# Reading an Interface: A Nanobody Against Ribosome-Binding Factor A

The target is ribosome-binding factor A from Gammaproteobacteria, a protein that helps the small ribosomal subunit mature. The binder is a nanobody, which meets its target mostly through three variable loops, CDR1 to CDR3. Every structure here, and every gain, loss or tie, is computed, not measured.

Target sequence: MPKEYARSERVAQMIIRHLAVILRNDVKDPRVSSLTVTDVEVTKDLRQAKVFVTTLSDDQVDIADTMEAVDKANGFLRRALAAVIDMRHCPSLIFSYDNSISEGARMSALIDKALNKRD

Starting binder: QVQLVESGGGLVQAGGSLRLSCAASGRTFSIDYMAWFRQAPGKEREFVAAVSWRGNTFYADSVKGRFTISRDNAKNTVFLQMNSLKPEDTAVYYCAALYVNYYPGGEDLYVYWGQGTQVTVSS

This is the structural model for those sequences.
């Protein structure tokens, strides 16, 4: 029975809506508050959520610095989310940078790294 | 942490088709990309195709239009449909799982490799 799929999709949509508001209203660090949530995928057991984020800012954004900042804010973000979602247990959050717009150039760099065994 | 098992290789005549499969096990939720690479005897390993967690695909120019990569996240499996095969496609094909790790001032790439599956295309 595919109830896990329907539930995880509903949970994903709930997380998207609430995280967007939390980032906009409750976060002071501009590296984190300027993030856009592009998608959320929730595991079938509803214990983990992979949260895809991107920036709409200029070429000078340090993705690694930004992702470290969001990882440091993870506990705050999860607690804020837990306070507003309709669940007994809020999923743990794993943030991933969504590079869809520039992914082609990024993929070329990743391919080069994969082929370079020293890295 | 991640184990990859390829299958589906073999001998095929030029113009034929093969479908490669790669099953991932272990800590698969953190994998950002699944990819295929290949290495012909005496040559450097080269990129063939990749697919992101969200399903975006990337191809080497030499296989574009002939090969199709896809993944089933529920089964942690990636596929490579190879059509219109040429003798130049003869190689050991390796499945790879790519994980991006962010740290201050940069990012690292971790790569997990399969053991490879032989594809031989006869003329």
């Amino acid at each position: 029975m595919p109830k896990e799929y329907a539930r995880s999709e509903r949970v994903a949509q709930m997380i998207i809506r609430h995280l967007a508001v939390i980032l906009r209203n409750d976060v002071k660090d501009p590296r984190v508050s300027s993030l856009t949530v592009t998608d959320v995928e929730v595991t079938k057991d509803l214990r983990q959520a992979k949260v895809f984020v991107t920036t709409l800012s200029d070429d000078q954004v340090d993705i690694a610095d930004t992702m470290e900042a969001v990882d440091k804010a993870n506990g705050f973000l999860r607690r804020a989310l837990a306070a507003v979602i309709d669940m007994r247990h809020c999923p743990s959050l794993i943030f991933s940078y969504d590079n869809s717009i520039s992914e082609g150039a990024r993929m070329s760099a990743l391919i080069d790294k994969a082929l370079n065994k020293r890295d | 942490q991640v184990q990859l098992v390829e299958s589906g290789g073999g001998l095929v005549q030029a113009g034929g088709s093969l479908r490669l499969s790669c099953a991932a096990s272990g800590r698969t939720f953190s994998i950002d990309y699944m990819a295929w690479f290949r290495q012909a005897p005496g040559k450097e390993r080269e990129f063939v195709a990749a697919v992101s967690w969200r399903g975006n695909t990337f191809y080497a120019d030499s296989v574009k239009g002939r090969f199709t990569i896809s993944r089933d996240n529920a089964k942690n499996t990636v596929f490579l449909q190879m059509n219109s095969l040429k003798p130049e496609d003869t190689a050991v094909y390796y499945c790879a799982a790519l994980y991006v790790n962010y740290y201050p001032g940069g990012e690292d790439l971790y790569v997990y490799w399969g053991q490879g599956t032989q594809v031989t295309v006869s003329s």

Numbering runs sequentially along each chain shown.

The site poses a mixed chemical problem. Target helices offer a greasy strip, Met107, Leu110, Ile111 and Leu115, bordered by charge: acidic Glu103 and Glu68, basic Arg106, Lys113 and Lys117. Beside it, strands and loops add Phe52, Ile94, Lys50, Asp39 and Asp98. A binder must cover the grease and still satisfy the charges. At each step, try to guess the outcome from the swap before reading on.

## 1. S30Q + N56R

Affinity of the binder for the target following S30Q + N56R, with the starting design as reference, is predicted to increase. The double swap becomes the current lead.

Position 56 is in CDR2, where the binder's Asn56 hydrogen-bonds to target Glu103. Arg56 replaces that with a salt bridge and packs on the same residue. Position 30, in CDR1, touches the target only lightly before and after. Opposite charges meeting at Glu103 probably help, though the two swaps are not separated.

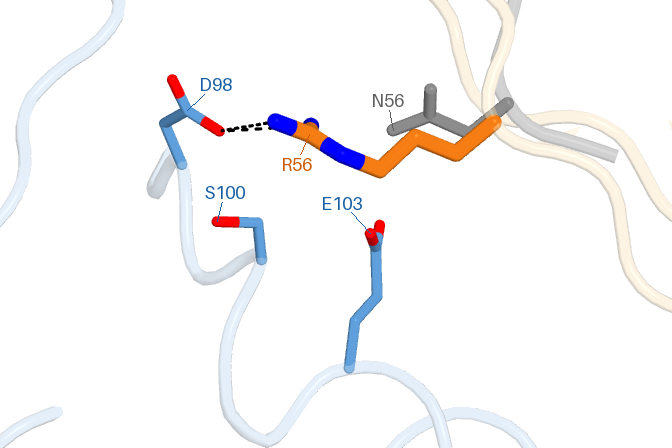
N56R in close-up, with the old side chain gray, the new one orange and target residues Asp98, Ser100 and Glu103 blue. The close-ups each come from a single predicted structure, whose polar contacts are dashed; the text counts only contacts that most of the models share.

## 2. Y102K

Once the Y102K variant is considered, binding of the binder to the target is expected to decrease relative to the current lead, which stays in place.

Tyr102, in CDR3, packs on target Ala64 and Met67 and hydrogen-bonds to Arg106. The model cannot place Lys102 with any certainty, so its new contacts are unknown. A likely reason for the loss is that lysine brings a positive charge towards Arg106, which is already positive.

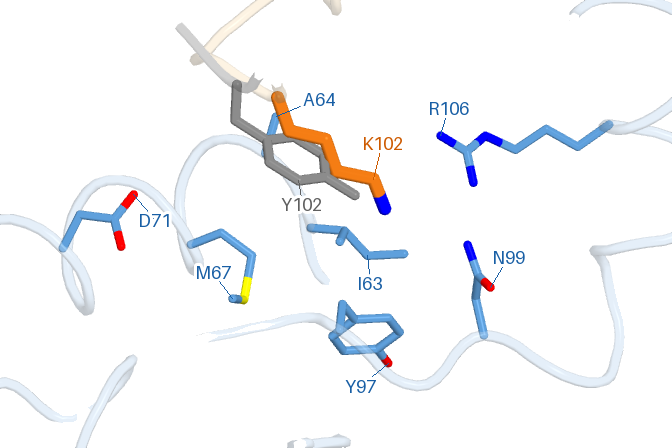
Y102K in close-up, with target residues including Ala64, Met67 and Arg106.

## 3. V100F + V111E

In the V100F + V111E variant, recognition of the target is predicted to be poorer than in the current lead, which is kept.

Both positions are in CDR3. Val100 packs on target Leu110, and Val111 packs on Ala114. Neither replacement settles into a reliable modelled position. Phenylalanine is much bulkier than valine, and glutamate puts a charge where a greasy side chain sat. Either change could be the cause, and this pair cannot say which.

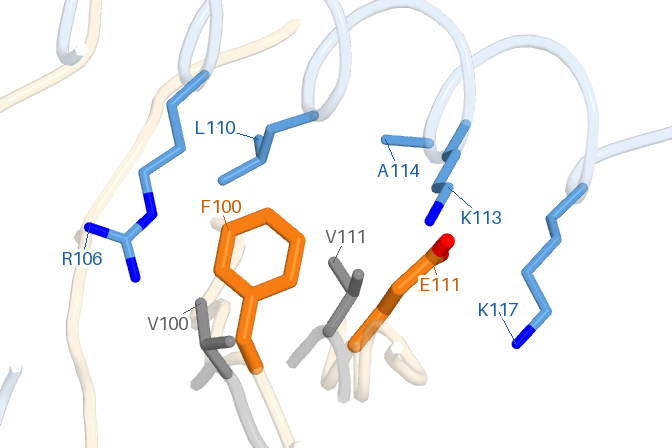
V100F and V111E in close-up, with target residues Arg106, Leu110, Lys113, Ala114 and Lys117.

## 4. P104R + G106T

Affinity following P104R + G106T, with the current lead as reference, is predicted to increase, so this pair is carried forward.

In CDR3, Pro104 packs on target Glu68. Arg104 instead hydrogen-bonds to Glu68 through its backbone, not its charged side chain. Neighbouring Gly105 also makes a backbone hydrogen bond to Glu68, and Tyr102 now packs there. Position 106 only grazes Ala64 either way. Some contacts disappear, including a salt bridge from the binder's Glu107 to Lys113. The firmer hold on Glu68 may outweigh them, but the swaps came together.

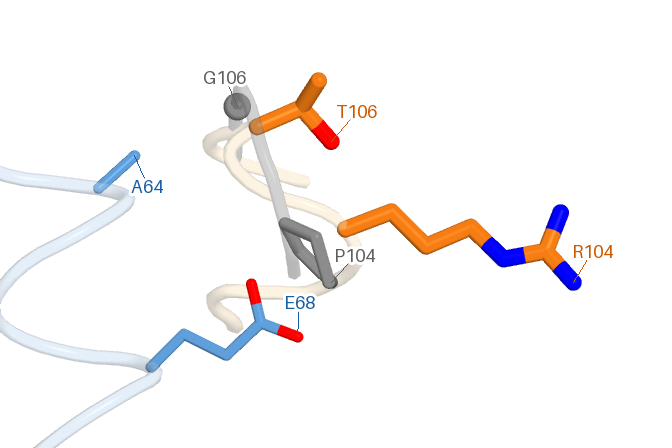
P104R and G106T in close-up, with target residues Ala64 and Glu68.

## 5. N101Y

Once the N101Y variant is considered, binding of the binder to the target is expected to increase greatly relative to the current lead. It takes over as lead.

Position 101 is in CDR3, yet neither Asn101 nor Tyr101 holds a steady contact with the target. Elsewhere, the binder's Asp108 gains a salt bridge with Lys117, while Tyr33 stops packing on Leu110. These modest shifts do not clearly explain so large a predicted gain.

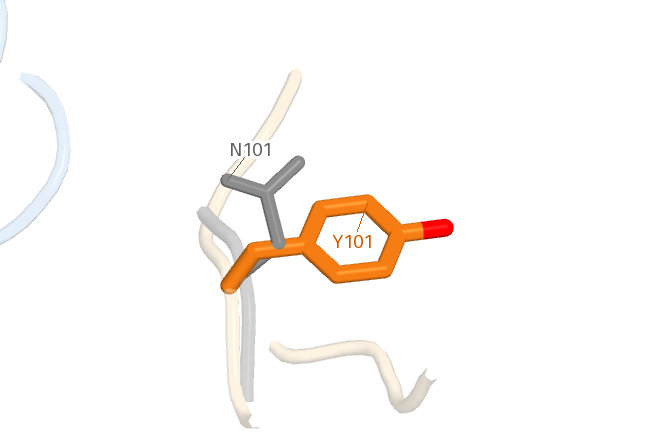
N101Y in close-up, where no target residue is close enough to be drawn.

## 6. Y33W

In the Y33W variant, recognition of the target is predicted to be poorer than in the current lead, which stands.

Tyr33, in CDR1, hydrogen-bonds to target Glu103 and packs on Glu103 and Met107. Trp33 keeps both packing contacts but loses the hydrogen bond. With the packing preserved, the missing polar contact is the likeliest cause, though tryptophan is also larger.

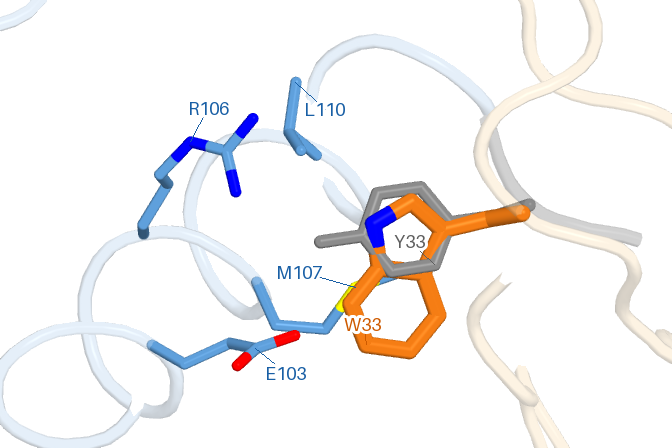
Y33W in close-up, with target residues Glu103, Arg106, Met107 and Leu110.

## 7. Y33F

Affinity following Y33F, with the current lead as reference, is predicted to decrease, and the lead does not change.

Phenylalanine is tyrosine without its hydroxyl group. Phe33 still packs on target Met107 and now also on Asn99, but the hydrogen bond to Glu103 is gone. The binder's Phe58, in CDR2, loses its packing on Glu103 too. The result suggests that an aromatic ring alone is not enough here.

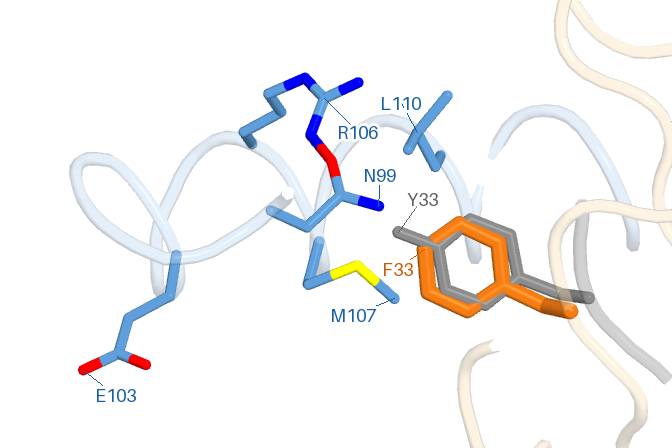
Y33F in close-up, with target residues including Asn99, Glu103 and Met107.

## 8. D108S

Once the D108S variant is considered, binding of the binder to the target is expected to stay about level with the current lead, which is retained.

Asp108, in CDR3, forms a salt bridge with target Lys117. The uncharged Ser108 cannot, and only brushes Leu110 and Lys113. Leu109 also loses a backbone hydrogen bond to Lys117, while framework Phe37 gains packing on Ile111. That new greasy contact may offset the losses. Either way, the salt bridge does not look essential.

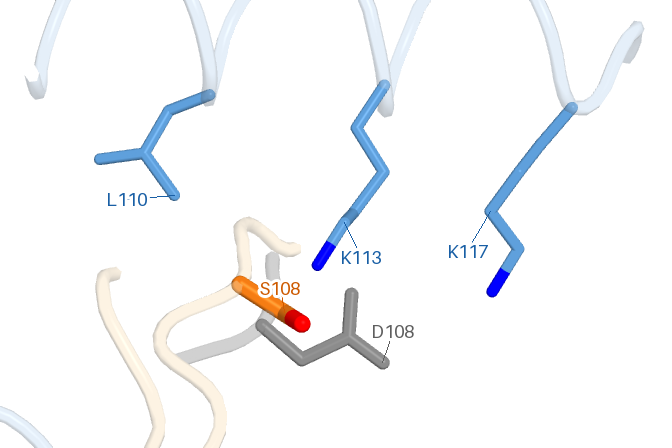
D108S in close-up, with target residues Leu110, Lys113 and Lys117.

## 9. Y33Q

In the Y33Q variant, recognition of the target is predicted to be far poorer than in the current lead, which remains.

Gln33 is polar, but the model shows no hydrogen bond to target Glu103. It packs on Met107 alone, where Tyr33 packed on both residues. Glutamine gives up the aromatic ring as well as the polar contact, which may be why the predicted loss is so large.

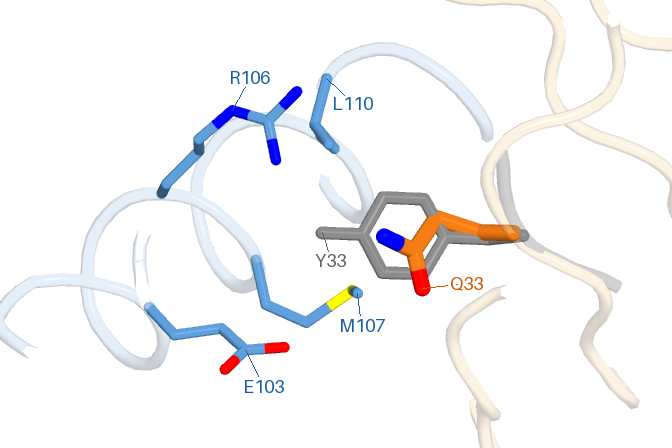
Y33Q in close-up, with target residues Glu103, Arg106, Met107 and Leu110.

## 10. Y33D + Y103F

Affinity following Y33D + Y103F, with the current lead as reference, is predicted to decrease greatly. The lead holds.

Tyr33 has the contacts described above, while Tyr103, in CDR3, only skims target Glu68. Neither new side chain has a dependable modelled position. Asp33 would bring a negative charge towards negative Glu103, a plausible source of trouble, but the contribution of Y103F is not isolated.

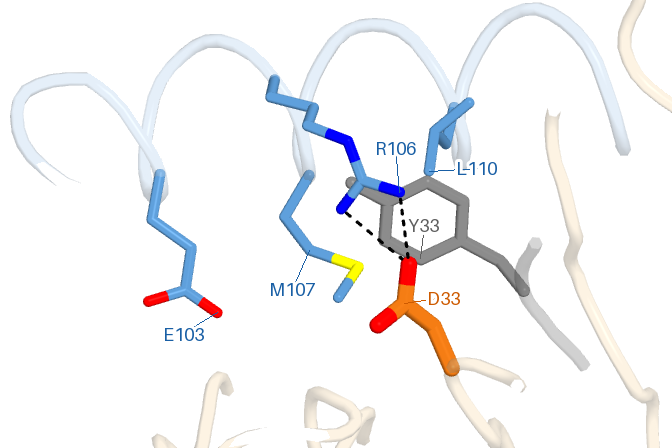
Y33D in close-up, with target residues Glu103, Arg106, Met107 and Leu110.

## 11. F29T + F58H

Once the F29T + F58H variant is considered, binding of the binder to the target is expected to decrease greatly relative to the current lead, which is unchanged.

Phe29, in CDR1, packs on target Thr43, Gln48, Ala49, Lys50 and Ile94. The smaller Thr29 packs only on Gln48, adding a hydrogen bond there, and keeps the backbone hydrogen bond to Lys50. In CDR2, His58 stays on Met107 but leaves Glu103. Lost greasy surface is the probable reason, with the two shares unknown.

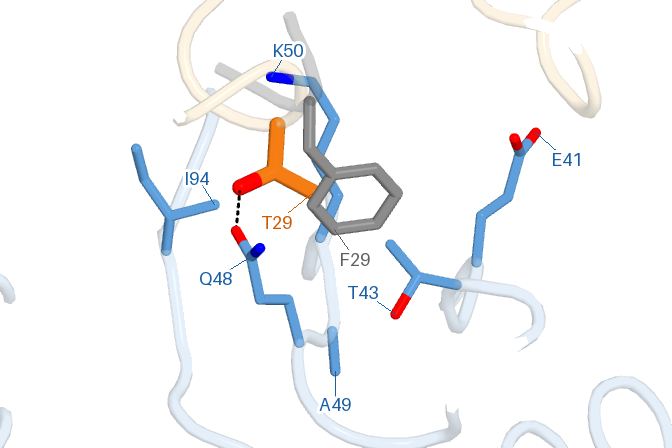
F29T in close-up, with target residues including Thr43, Gln48, Lys50 and Ile94.

## 12. E107R

In the E107R variant, recognition of the target is predicted to be poorer than in the current lead, which is kept.

Glu107, in CDR3, forms a salt bridge with target Arg106. Arg107 puts like charge beside it, even though its side chain hydrogen-bonds to Arg106's backbone and packs on Arg106 and Leu110. The backbone hydrogen bond to Lys113 survives. Trading attraction for repulsion probably costs more than the added contacts return.

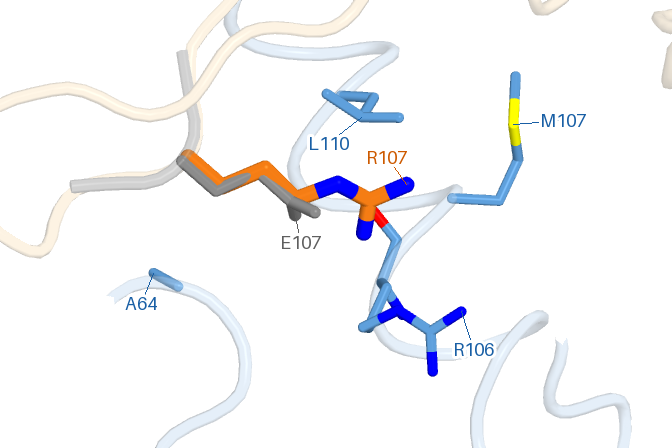
E107R in close-up, with target residues Ala64, Arg106, Met107 and Leu110.

## 13. Y99L

Affinity following Y99L, with the current lead as reference, is predicted to increase, and this variant becomes the lead.

Position 99 is in CDR3, and neither Tyr99 nor Leu99 makes a steady contact with the target. The one recorded gain is the binder's Val111 packing on Lys117. That is thin evidence, so the contacts leave the improvement largely unexplained.

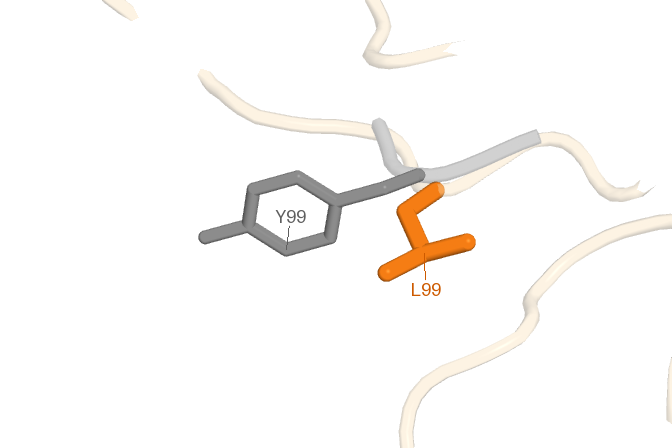
Y99L in close-up, where no target residue is close enough to be drawn.

## 14. T106N

Once the T106N variant is considered, binding of the binder to the target is expected to stay about level with the current lead, which is not replaced.

Thr106, in CDR3, lightly touches target Ala64 and Lys113; Asn106 lightly touches Ala64 only. Both side chains are small, polar and uncharged, and little depended on this one, so a tie is unsurprising.

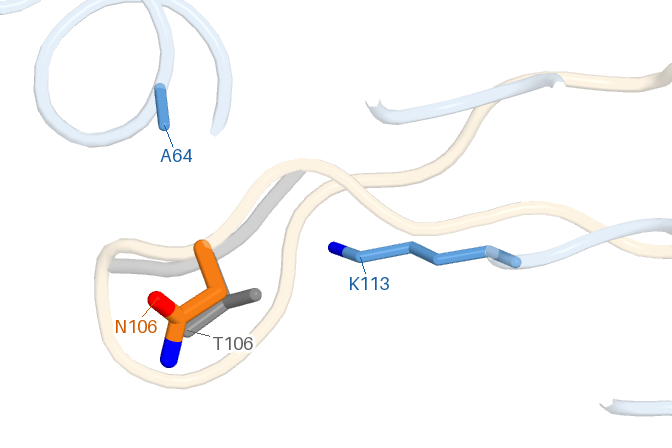
T106N in close-up, with target residues Ala64 and Lys113.

## 15. Y33K

In the Y33K variant, recognition of the target is predicted to be poorer than in the current lead, which stays.

In this lead, Tyr33 hydrogen-bonds to target Glu103 and packs on Met107. Lys33 keeps the packing but makes no modelled hydrogen bond or salt bridge to Glu103. Opposite charge nearby evidently does not guarantee a replacement contact.

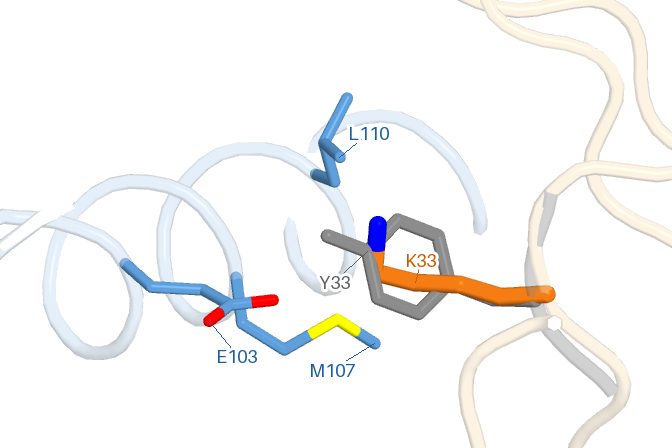
Y33K in close-up, with target residues Glu103, Met107 and Leu110.

## 16. Y33W + G105E

Affinity following Y33W + G105E, with the current lead as reference, is predicted to decrease, so the lead is not displaced.

Trp33 packs on target Glu103 and Met107 without the hydrogen bond. In CDR3, Glu105 keeps Gly105's backbone hydrogen bond to Glu68 but sets its negative charge close to Asp65. That repulsion may add to the loss; Y33W alone was already unfavourable in an earlier lead.

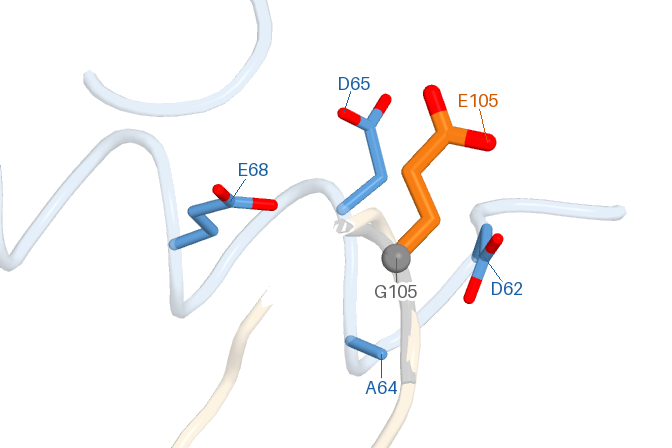
G105E in close-up, with target residues Asp62, Ala64, Asp65 and Glu68.

## The final design

The best design overall is the lead from step 13, carrying S30Q, N56R, Y99L, N101Y, P104R and G106T. It is predicted to bind far better than the starting design.

Final binder: QVQLVESGGGLVQAGGSLRLSCAASGRTFQIDYMAWFRQAPGKEREFVAAVSWRGRTFYADSVKGRFTISRDNAKNTVFLQMNSLKPEDTAVYYCAALLVYYYRGTEDLYVYWGQGTQVTVSS

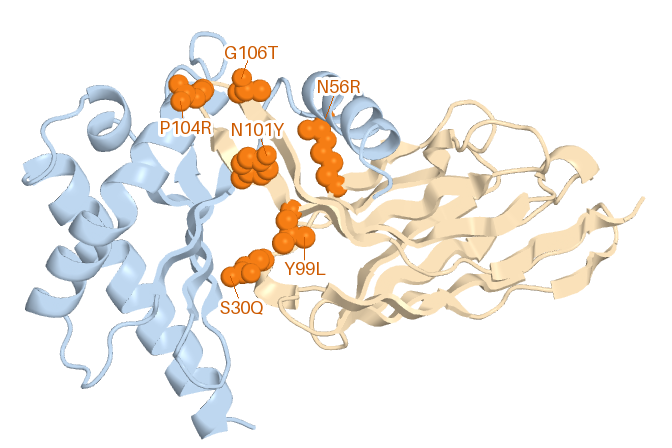
The whole final complex, with the target pale blue, the binder pale orange and the side chains that differ from the start shown as orange spheres.

## What this target wants from a binder

The predictions favor tyrosine at position 33, which pairs a ring over target Met107 with a hydrogen bond to Glu103. Tryptophan, phenylalanine, glutamine and lysine each fare worse alone, and all lose that bond. Position 56 appears to suit a positive side chain facing Glu103, and position 107 a negative one facing Arg106.

Large greasy contact seems valuable at Phe29 and perhaps Phe58, though those were changed only together. Tyr102 is best kept over Ala64 and Met67, and Val100 and Val111 are safer left small and greasy, again with the pair unresolved. Near Glu68, backbone hydrogen bonds from positions 104 and 105 look helpful.

Avoid like charges: positive near Arg106, negative near Glu103 or Asp65. Positions 106 and 108 tolerate the small polar swaps tried. Finally, positions 99 and 101 show that predicted gains can come from residues with no steady target contact, so a contact list is a guide, not a full explanation.